# Designing a nanobody against the RQC P-site tRNA stabilizing factor

The site on the RQC P-site tRNA stabilizing factor from Eubacteriales posed a mixed chemical problem. Flexible methionines and a leucine lay beside charged side chains and exposed backbone, so a binder had to cover a greasy surface while leaving polar groups with water or a partner.

Target sequence: MRLDRWLKVSRLIRRRPIATNMCWGGRVKLNDVPAKPSAQVKVGDVIEVNYGRRLLRVQVEMVQESMPPQLAPMMYKVLYEHREPEPLEFYD

Starting nanobody (VHH): QVQLVESGGGLVQPGRSLRLSCAASGYSKIIILMAWYRQAPGKQRELVASILLTGRTAYADSVKGRFTISRDNGKNTVYLQMNSLKPEDTAVYYCNVDNTPYWGQGTQVTVSS

Backbone model:
């Protein structure tokens, strides 16, 4: 399965064109190598996604052409996540 | 084609336990994901629990701590241990494999005093 499709089906990147652009932009690594959107994904692969303020590293547990939102998180295991905290707001 | 046979349902009092089983046959691939769903009258079928081939599980919030999913990979069979049953658990329970469109007849669970 193509990397950009897997990212969409797993809902790590909700829209396919965004997944494709992030791969070409070097924001997605497959087994620690920046990967083209056409790269093939298999169970056991490690995918790292750089969203900017968030870095997510997952291991692929399932490859499927479709998955409902409730089951999509079962397609991967989170290995590492870094998220920059939002600035504290001094509200009114 | 894929056949799914659920069993183990029944009528029980609140606070009691039931153990459901589902055997899958006719599936030519290794089953990666097994799941239990339930459907109460007039409601949509909802996900209850899921288990991967590796043993990793997930549960609906309404059943966490009360229900336990398990599987026997050699028999392509998934189980649901349902403890501390409540009237709101009353439903027909269905299993599913690999998010395929195949469904069995289900097994009725009724929790009533």
């Amino acid at each position: 399965m193509r990397l950009d499709r897997w990212l969409k089906v797993s809902r790590l990147i909700r829209r396919r064109p965004i997944a494709t652009n992030m791969c070409w932009g070097g924001r997605v690594k497959l087994n620690d190598v920046p990967a083209k959107p056409s790269a093939q994904v298999k169970v056991g692969d490690v995918i790292e996604v750089n969203y900017g303020r968030r870095l997510l590293r997952v291991q692929v547990e399932m490859v499927q052409e479709s998955m409902p939102p409730q089951l999509a998180p079962m397609m991967y295991k989170v290995l590492y996540e870094h998220r920059e905290p939002e600035p504290l707001e001094f509200y009114d | 084609q894929v056949q799914l046979v659920e069993s183990g349902g029944g009528l029980v009092q609140p606070g009691r336990s039931l153990r459901l089983s589902c055997a899958a046959s006719g599936y030519s691939k290794i089953i990666i994901l097994m799941a239990w769903y339930r459907q109460a009258p007039g409601k949509q079928r909802e996900l209850v629990a899921s288990i991967l081939l590796t043993g990793r599980t997930a549960y609906a919030d309404s059943v966490k701590g009360r229900f336990t999913i398990s599987r026997d990979n050699g028999k392509n069979t998934v189980y649901l241990q349902m403890n501390s049953l409540k009237p709101e658990d009353t439903a027909v329970y269905y299993c599913n494999v690999d998010n395929t469109p195949y469904w069995g007849q289900g097994t009725q669970v009724t929790v009533s005093s």

All structures and outcomes below were predicted by computation, and none was checked by experiment. Residues are numbered sequentially along each chain, not by an antibody scheme.

Initially, the binder's CDR1 residues Ile32 and Leu33 met target Met62, and framework Leu47 lay against target Gln70 and Leu71. In CDR2, Leu52, Arg56 and Ala58 gathered around target Met74, while CDR3 Asp98 and Asn99 reached target Gln64 and Met67, respectively. Each step mutated the parent sequence, the best binder so far, and was compared with it.

Step 1. L52I, in CDR2, gave higher predicted affinity and entered the parent sequence. Leucine had touched target Glu61 and Met74, whereas isoleucine kept only Met74. Binder Thr54 gained a hydrogen bond to Glu61, and binder Ala58 eased away from Met74. Moving the side chain's branch may have made room for the polar contact.

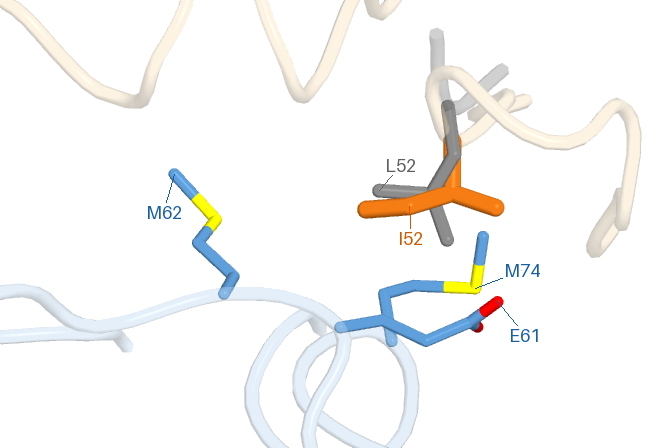
L52I beside target Glu61, Met62 and Met74, with the old side chain gray, the new one orange and target residues blue. Dashes in these pictures mark polar contacts in a single prediction; a bond that most other predictions lack is treated as absent in the text.

Step 2. With I32K, I52L and D98N, predicted affinity was far lower. Lys32 only grazed target Met62, where isoleucine had packed. Asn98 kept the backbone hydrogen bond to target Gln64 but lost Met62. Leu52 regained target Glu61 as binder Thr54 lost its bond there. Uncovering the methionine was a plausible cost, although no mutation was isolated.

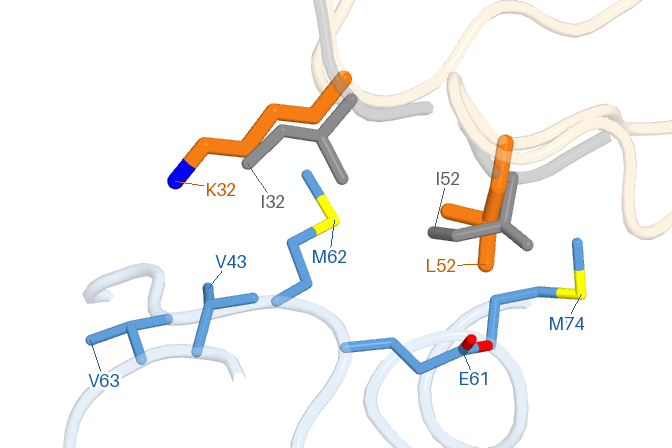
I52L and I32K near target Val43, Glu61, Met62 and Met74.

Step 3. I32D, I52L and R56M together lowered predicted affinity sharply, and no reliable binding arrangement emerged. Binder Arg56 had formed a salt bridge with target Glu61 and hydrogen bonds to the backbone of Met74 and Tyr76. Methionine could replace neither interaction, while Asp32 brought charge to a hydrophobic contact. Either change could have contributed.

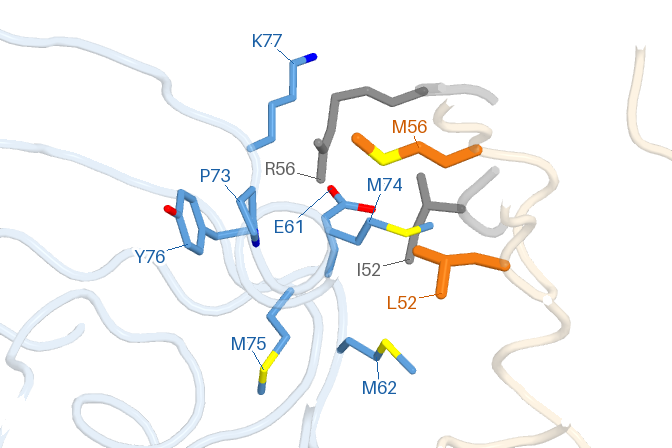
R56M and I52L near target Glu61, Met74 and Tyr76.

Step 4. L33V, in CDR1, left predicted affinity far lower. Leu33 had spanned target Met62, Met67, Leu71 and Met74, but the valine variant could not be placed with confidence. Valine is hydrophobic too, but one carbon shorter, suggesting that reach and shape mattered here.

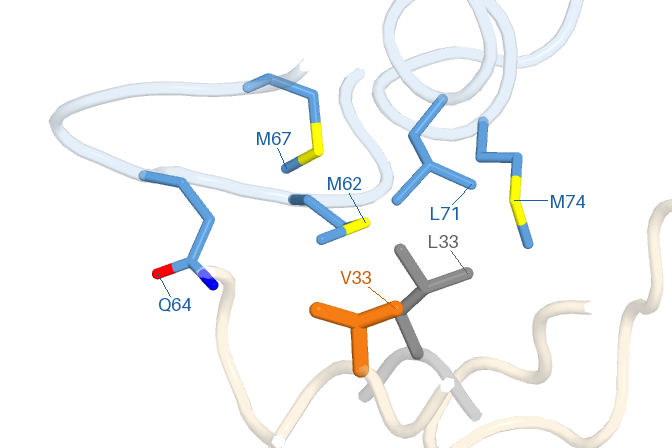
L33V among target Met62, Met67, Leu71 and Met74.

Step 5. A58M in CDR2 and N99G in CDR3 produced far higher predicted affinity, and both were carried forward. Met58 packed against target Met74, which alanine had only brushed. Gly99 largely gave up asparagine's contacts with target Met67 and Pro68. Binder Ser50 also gained contact with Met74, and binder Arg56 with target Lys77. Better coverage of Met74, a more accommodating CDR3, or both may have been responsible.

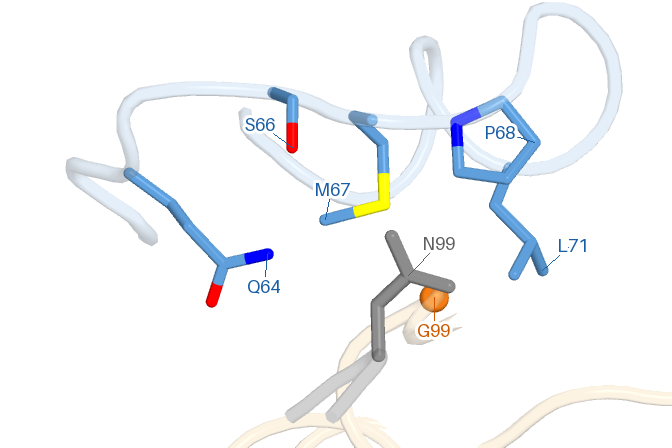
N99G beside target Met67, Pro68 and Leu71.

Step 6. L33K made predicted affinity much lower, with no dependable model of the complex. Lysine had ample length, but presumably could not bury its charge among the target's Leu71 and methionines, where leucine had sat.

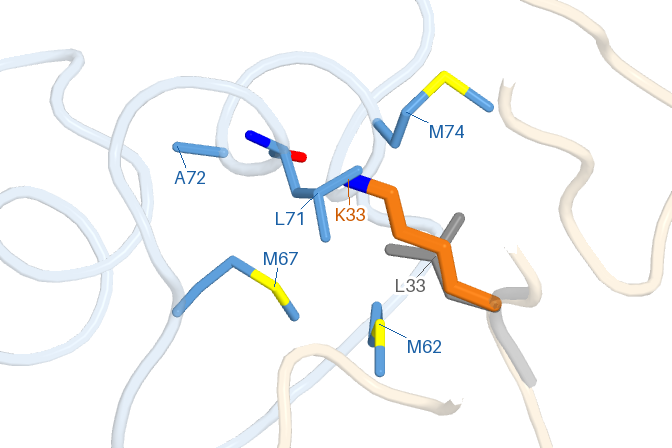
L33K laid onto the parent's pose, near target Met62, Met67, Leu71 and Met74.

Step 7. I30R, I32Y and T54S yielded higher predicted affinity, and all three joined the parent sequence. Tyr32 kept isoleucine's contact with target Met62 and extended to Val43, while binder Ile52 also gained Met62. Ser54 preserved the hydrogen bond to target Glu61. Neither residue at binder position 30 made steady contact. The ring's broader reach offered a likely explanation, but was not tested alone.

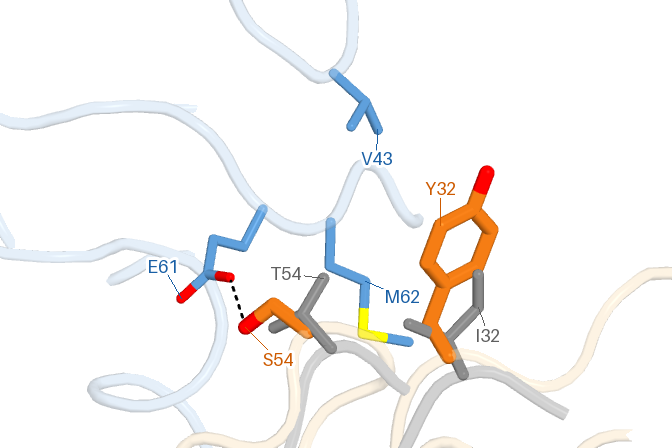
I32Y and T54S with target Val43, Glu61 and Met62.

Step 8. After S50Y, in CDR2, predicted affinity was far lower. The small serine had rested against target Met74, whereas the variant found no convincing placement. A bulky ring probably crowded this part of the interface.

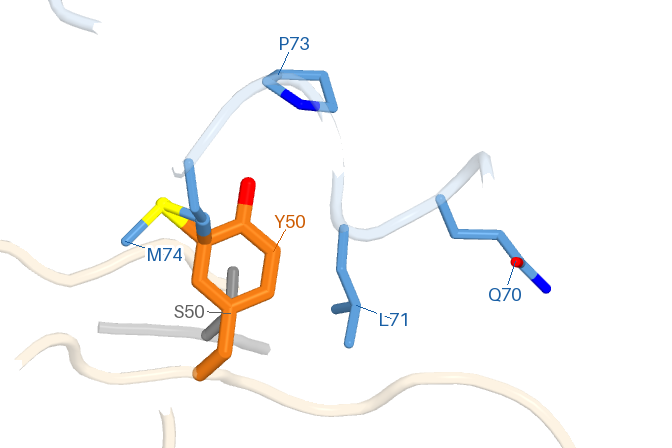
S50Y near target Gln70, Leu71, Pro73 and Met74.

Step 9. Combining I52E, S54E and G99L gave much lower predicted affinity. Glu52 retained target Met74 but lost Glu61 and Met62, and Glu54 exchanged the Glu61 hydrogen bond for a salt bridge with target Lys77. Leu99 packed against target Met67, while binder Leu33 lost both Met67 and Leu71. Binder Tyr32 shifted from target Val43 to Glu61 and the Met74 backbone. Repulsion from Glu61 or crowding by Leu99 may have outweighed the new contacts.

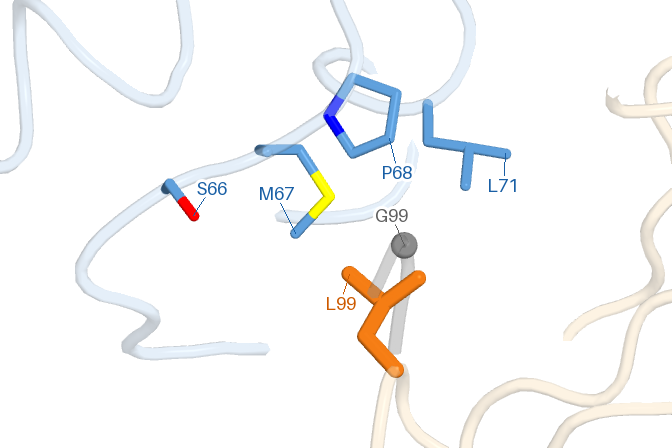
G99L beside target Met67, Pro68 and Leu71.

Step 10. S50E with G99D drove predicted affinity far lower and left the binding geometry uncertain. Serine had touched target Met74, and glycine had skimmed Met67, Pro68 and Leu71. Carboxylates would probably have shed water at considerable cost in these nonpolar surroundings.

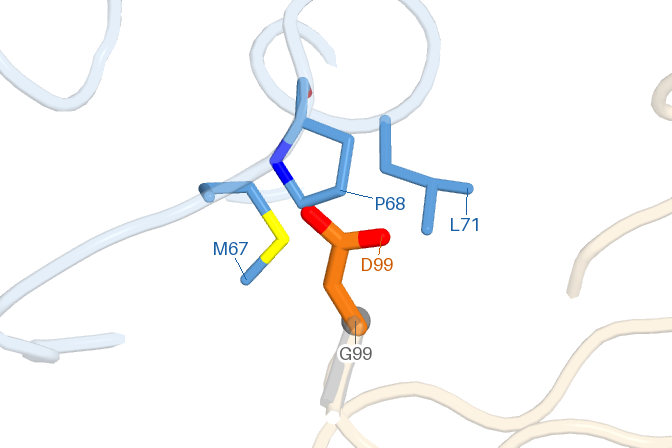
G99D laid onto the parent's pose, near target Met67, Pro68 and Leu71.

Step 11. For S50I and I52Y, predicted affinity was far lower, and no trustworthy complex was obtained. Ser50 and Ile52 had both contacted target Met74, with Ile52 also covering Glu61 and Met62. Enlarging both may have overfilled the space, despite adding hydrophobic surface.

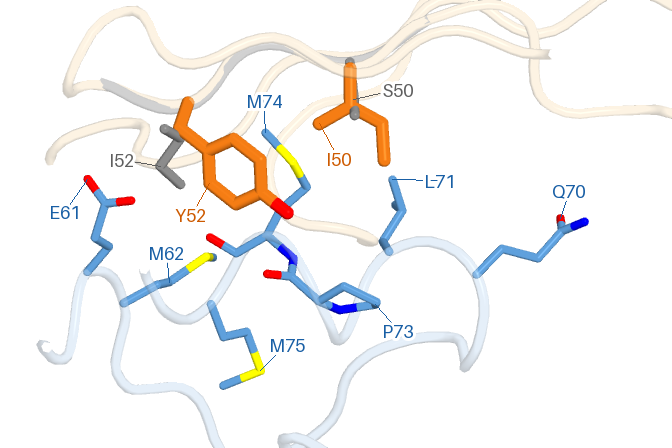
I52Y and S50I laid onto the parent's pose, near target Glu61, Met62, Leu71 and Met74.

Step 12. Y32L, I52L and M58A resulted in lower predicted affinity. Leu32 held target Met62 but lost Val43, and Ala58 scarcely reached target Met74. Leu52 kept isoleucine's partners, yet the hydrogen bond from binder position 54 to target Glu61 disappeared, as in step 2. New framework contacts, Tyr37 with target Leu71 and the Leu47 backbone with target Gln70, apparently did not compensate.

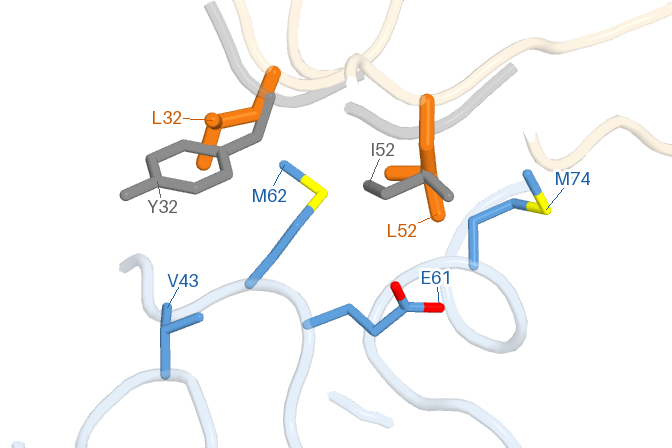
I52L and Y32L with target Val43, Glu61, Met62 and Met74.

Step 13. I52L, R56M and G99D lowered predicted affinity greatly, leaving the new contacts unresolved. As in step 3, arginine's polar links to target Glu61 and the nearby backbone were removed. That loss was a reasonable suspect, but so was the acid introduced near target Met67 and Leu71.

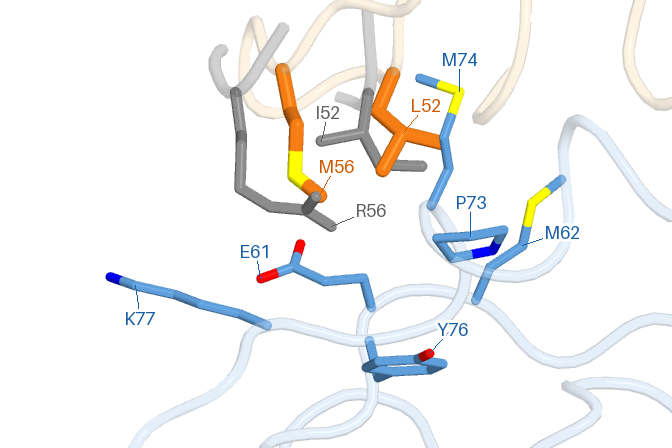
R56M and I52L beside target Glu61, Met74, Tyr76 and Lys77.

Step 14. M58Q left predicted affinity about the same and was not adopted. Glutamine maintained methionine's packing against target Met74 and added a hydrogen bond to the backbone of target Gln70. The position seemed to accept either long, uncharged side chain, with the cost of desolvating the amide perhaps offsetting its bond.

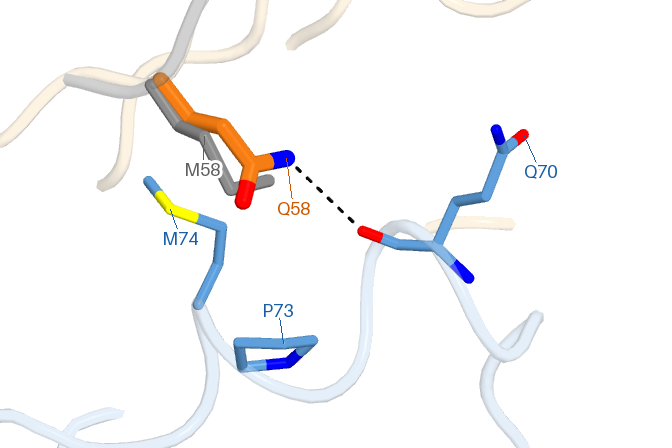
M58Q near target Gln70, Pro73 and Met74.

Step 15. Y27N, A35T and S50T made little difference to predicted affinity, so the parent sequence stood. In CDR1, Asn27 lost tyrosine's faint contact with target Gln64, and Thr35, like alanine, only grazed target Leu71. Thr50 kept target Met74 and added Leu71, suggesting room for one extra methyl group.

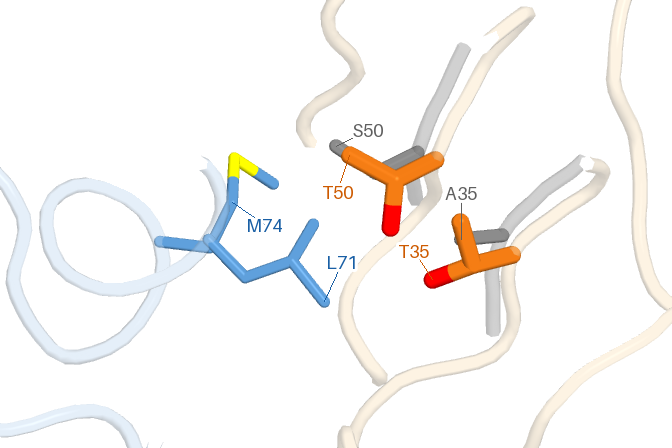
S50T and A35T with target Leu71 and Met74.

Step 16. With S50K and D98Y, predicted affinity was much lower, and the nanobody had no well-defined position. Lysine put length and charge where serine had met target Met74. Tyrosine replaced an aspartate that had touched target Met62 and bonded through its backbone to target Gln64. Either mutation might have disrupted the fit.

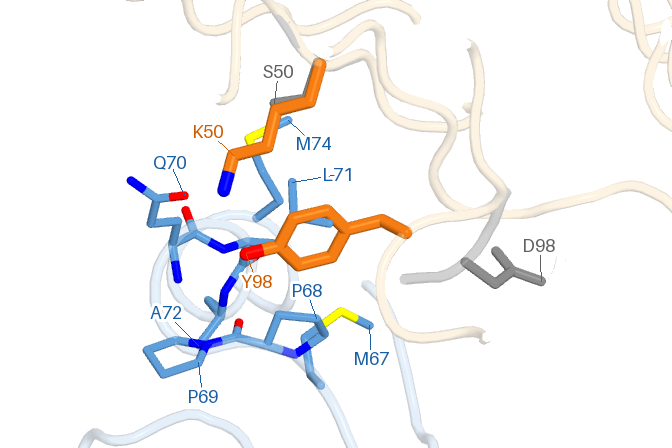
D98Y and S50K laid onto the parent's pose, near target Met67, Leu71 and Met74.

The best design was the parent sequence established in step 7. It carried I30R, I32Y, L52I, T54S, A58M and N99G, and had a confidently modelled interface and far higher predicted affinity than the starting nanobody.

Final sequence: QVQLVESGGGLVQPGRSLRLSCAASGYSKRIYLMAWYRQAPGKQRELVASIILSGRTMYADSVKGRFTISRDNGKNTVYLQMNSLKPEDTAVYYCNVDGTPYWGQGTQVTVSS

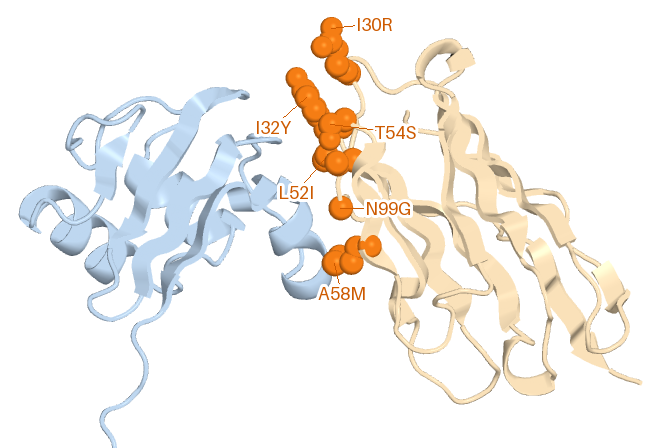
The whole final complex, with the target pale blue, the binder pale orange and side chains differing from the start as orange spheres.

The predictions favored close hydrophobic coverage of target Met62, Met67, Leu71 and Met74. Binder Leu33 touched all of them and accepted neither valine nor lysine. Around it, the favored binder had an aromatic residue at 32 reaching target Val43, leucine at 47, isoleucine at 52, and a long, neutral methionine or glutamine at 58. Small residues suited position 50 (serine or threonine) and position 99 (glycine).

At the polar edge, the models favored a hydroxyl at binder position 54 and arginine at 56, both engaging target Glu61, with binder Asp98 retained against target Met62 and Gln64. They disfavored charge at binder positions 32, 33, 50, 52 and 99, bulk at 50, and loss of Arg56, although many of these preferences rested on combined mutations whose individual effects remained unknown.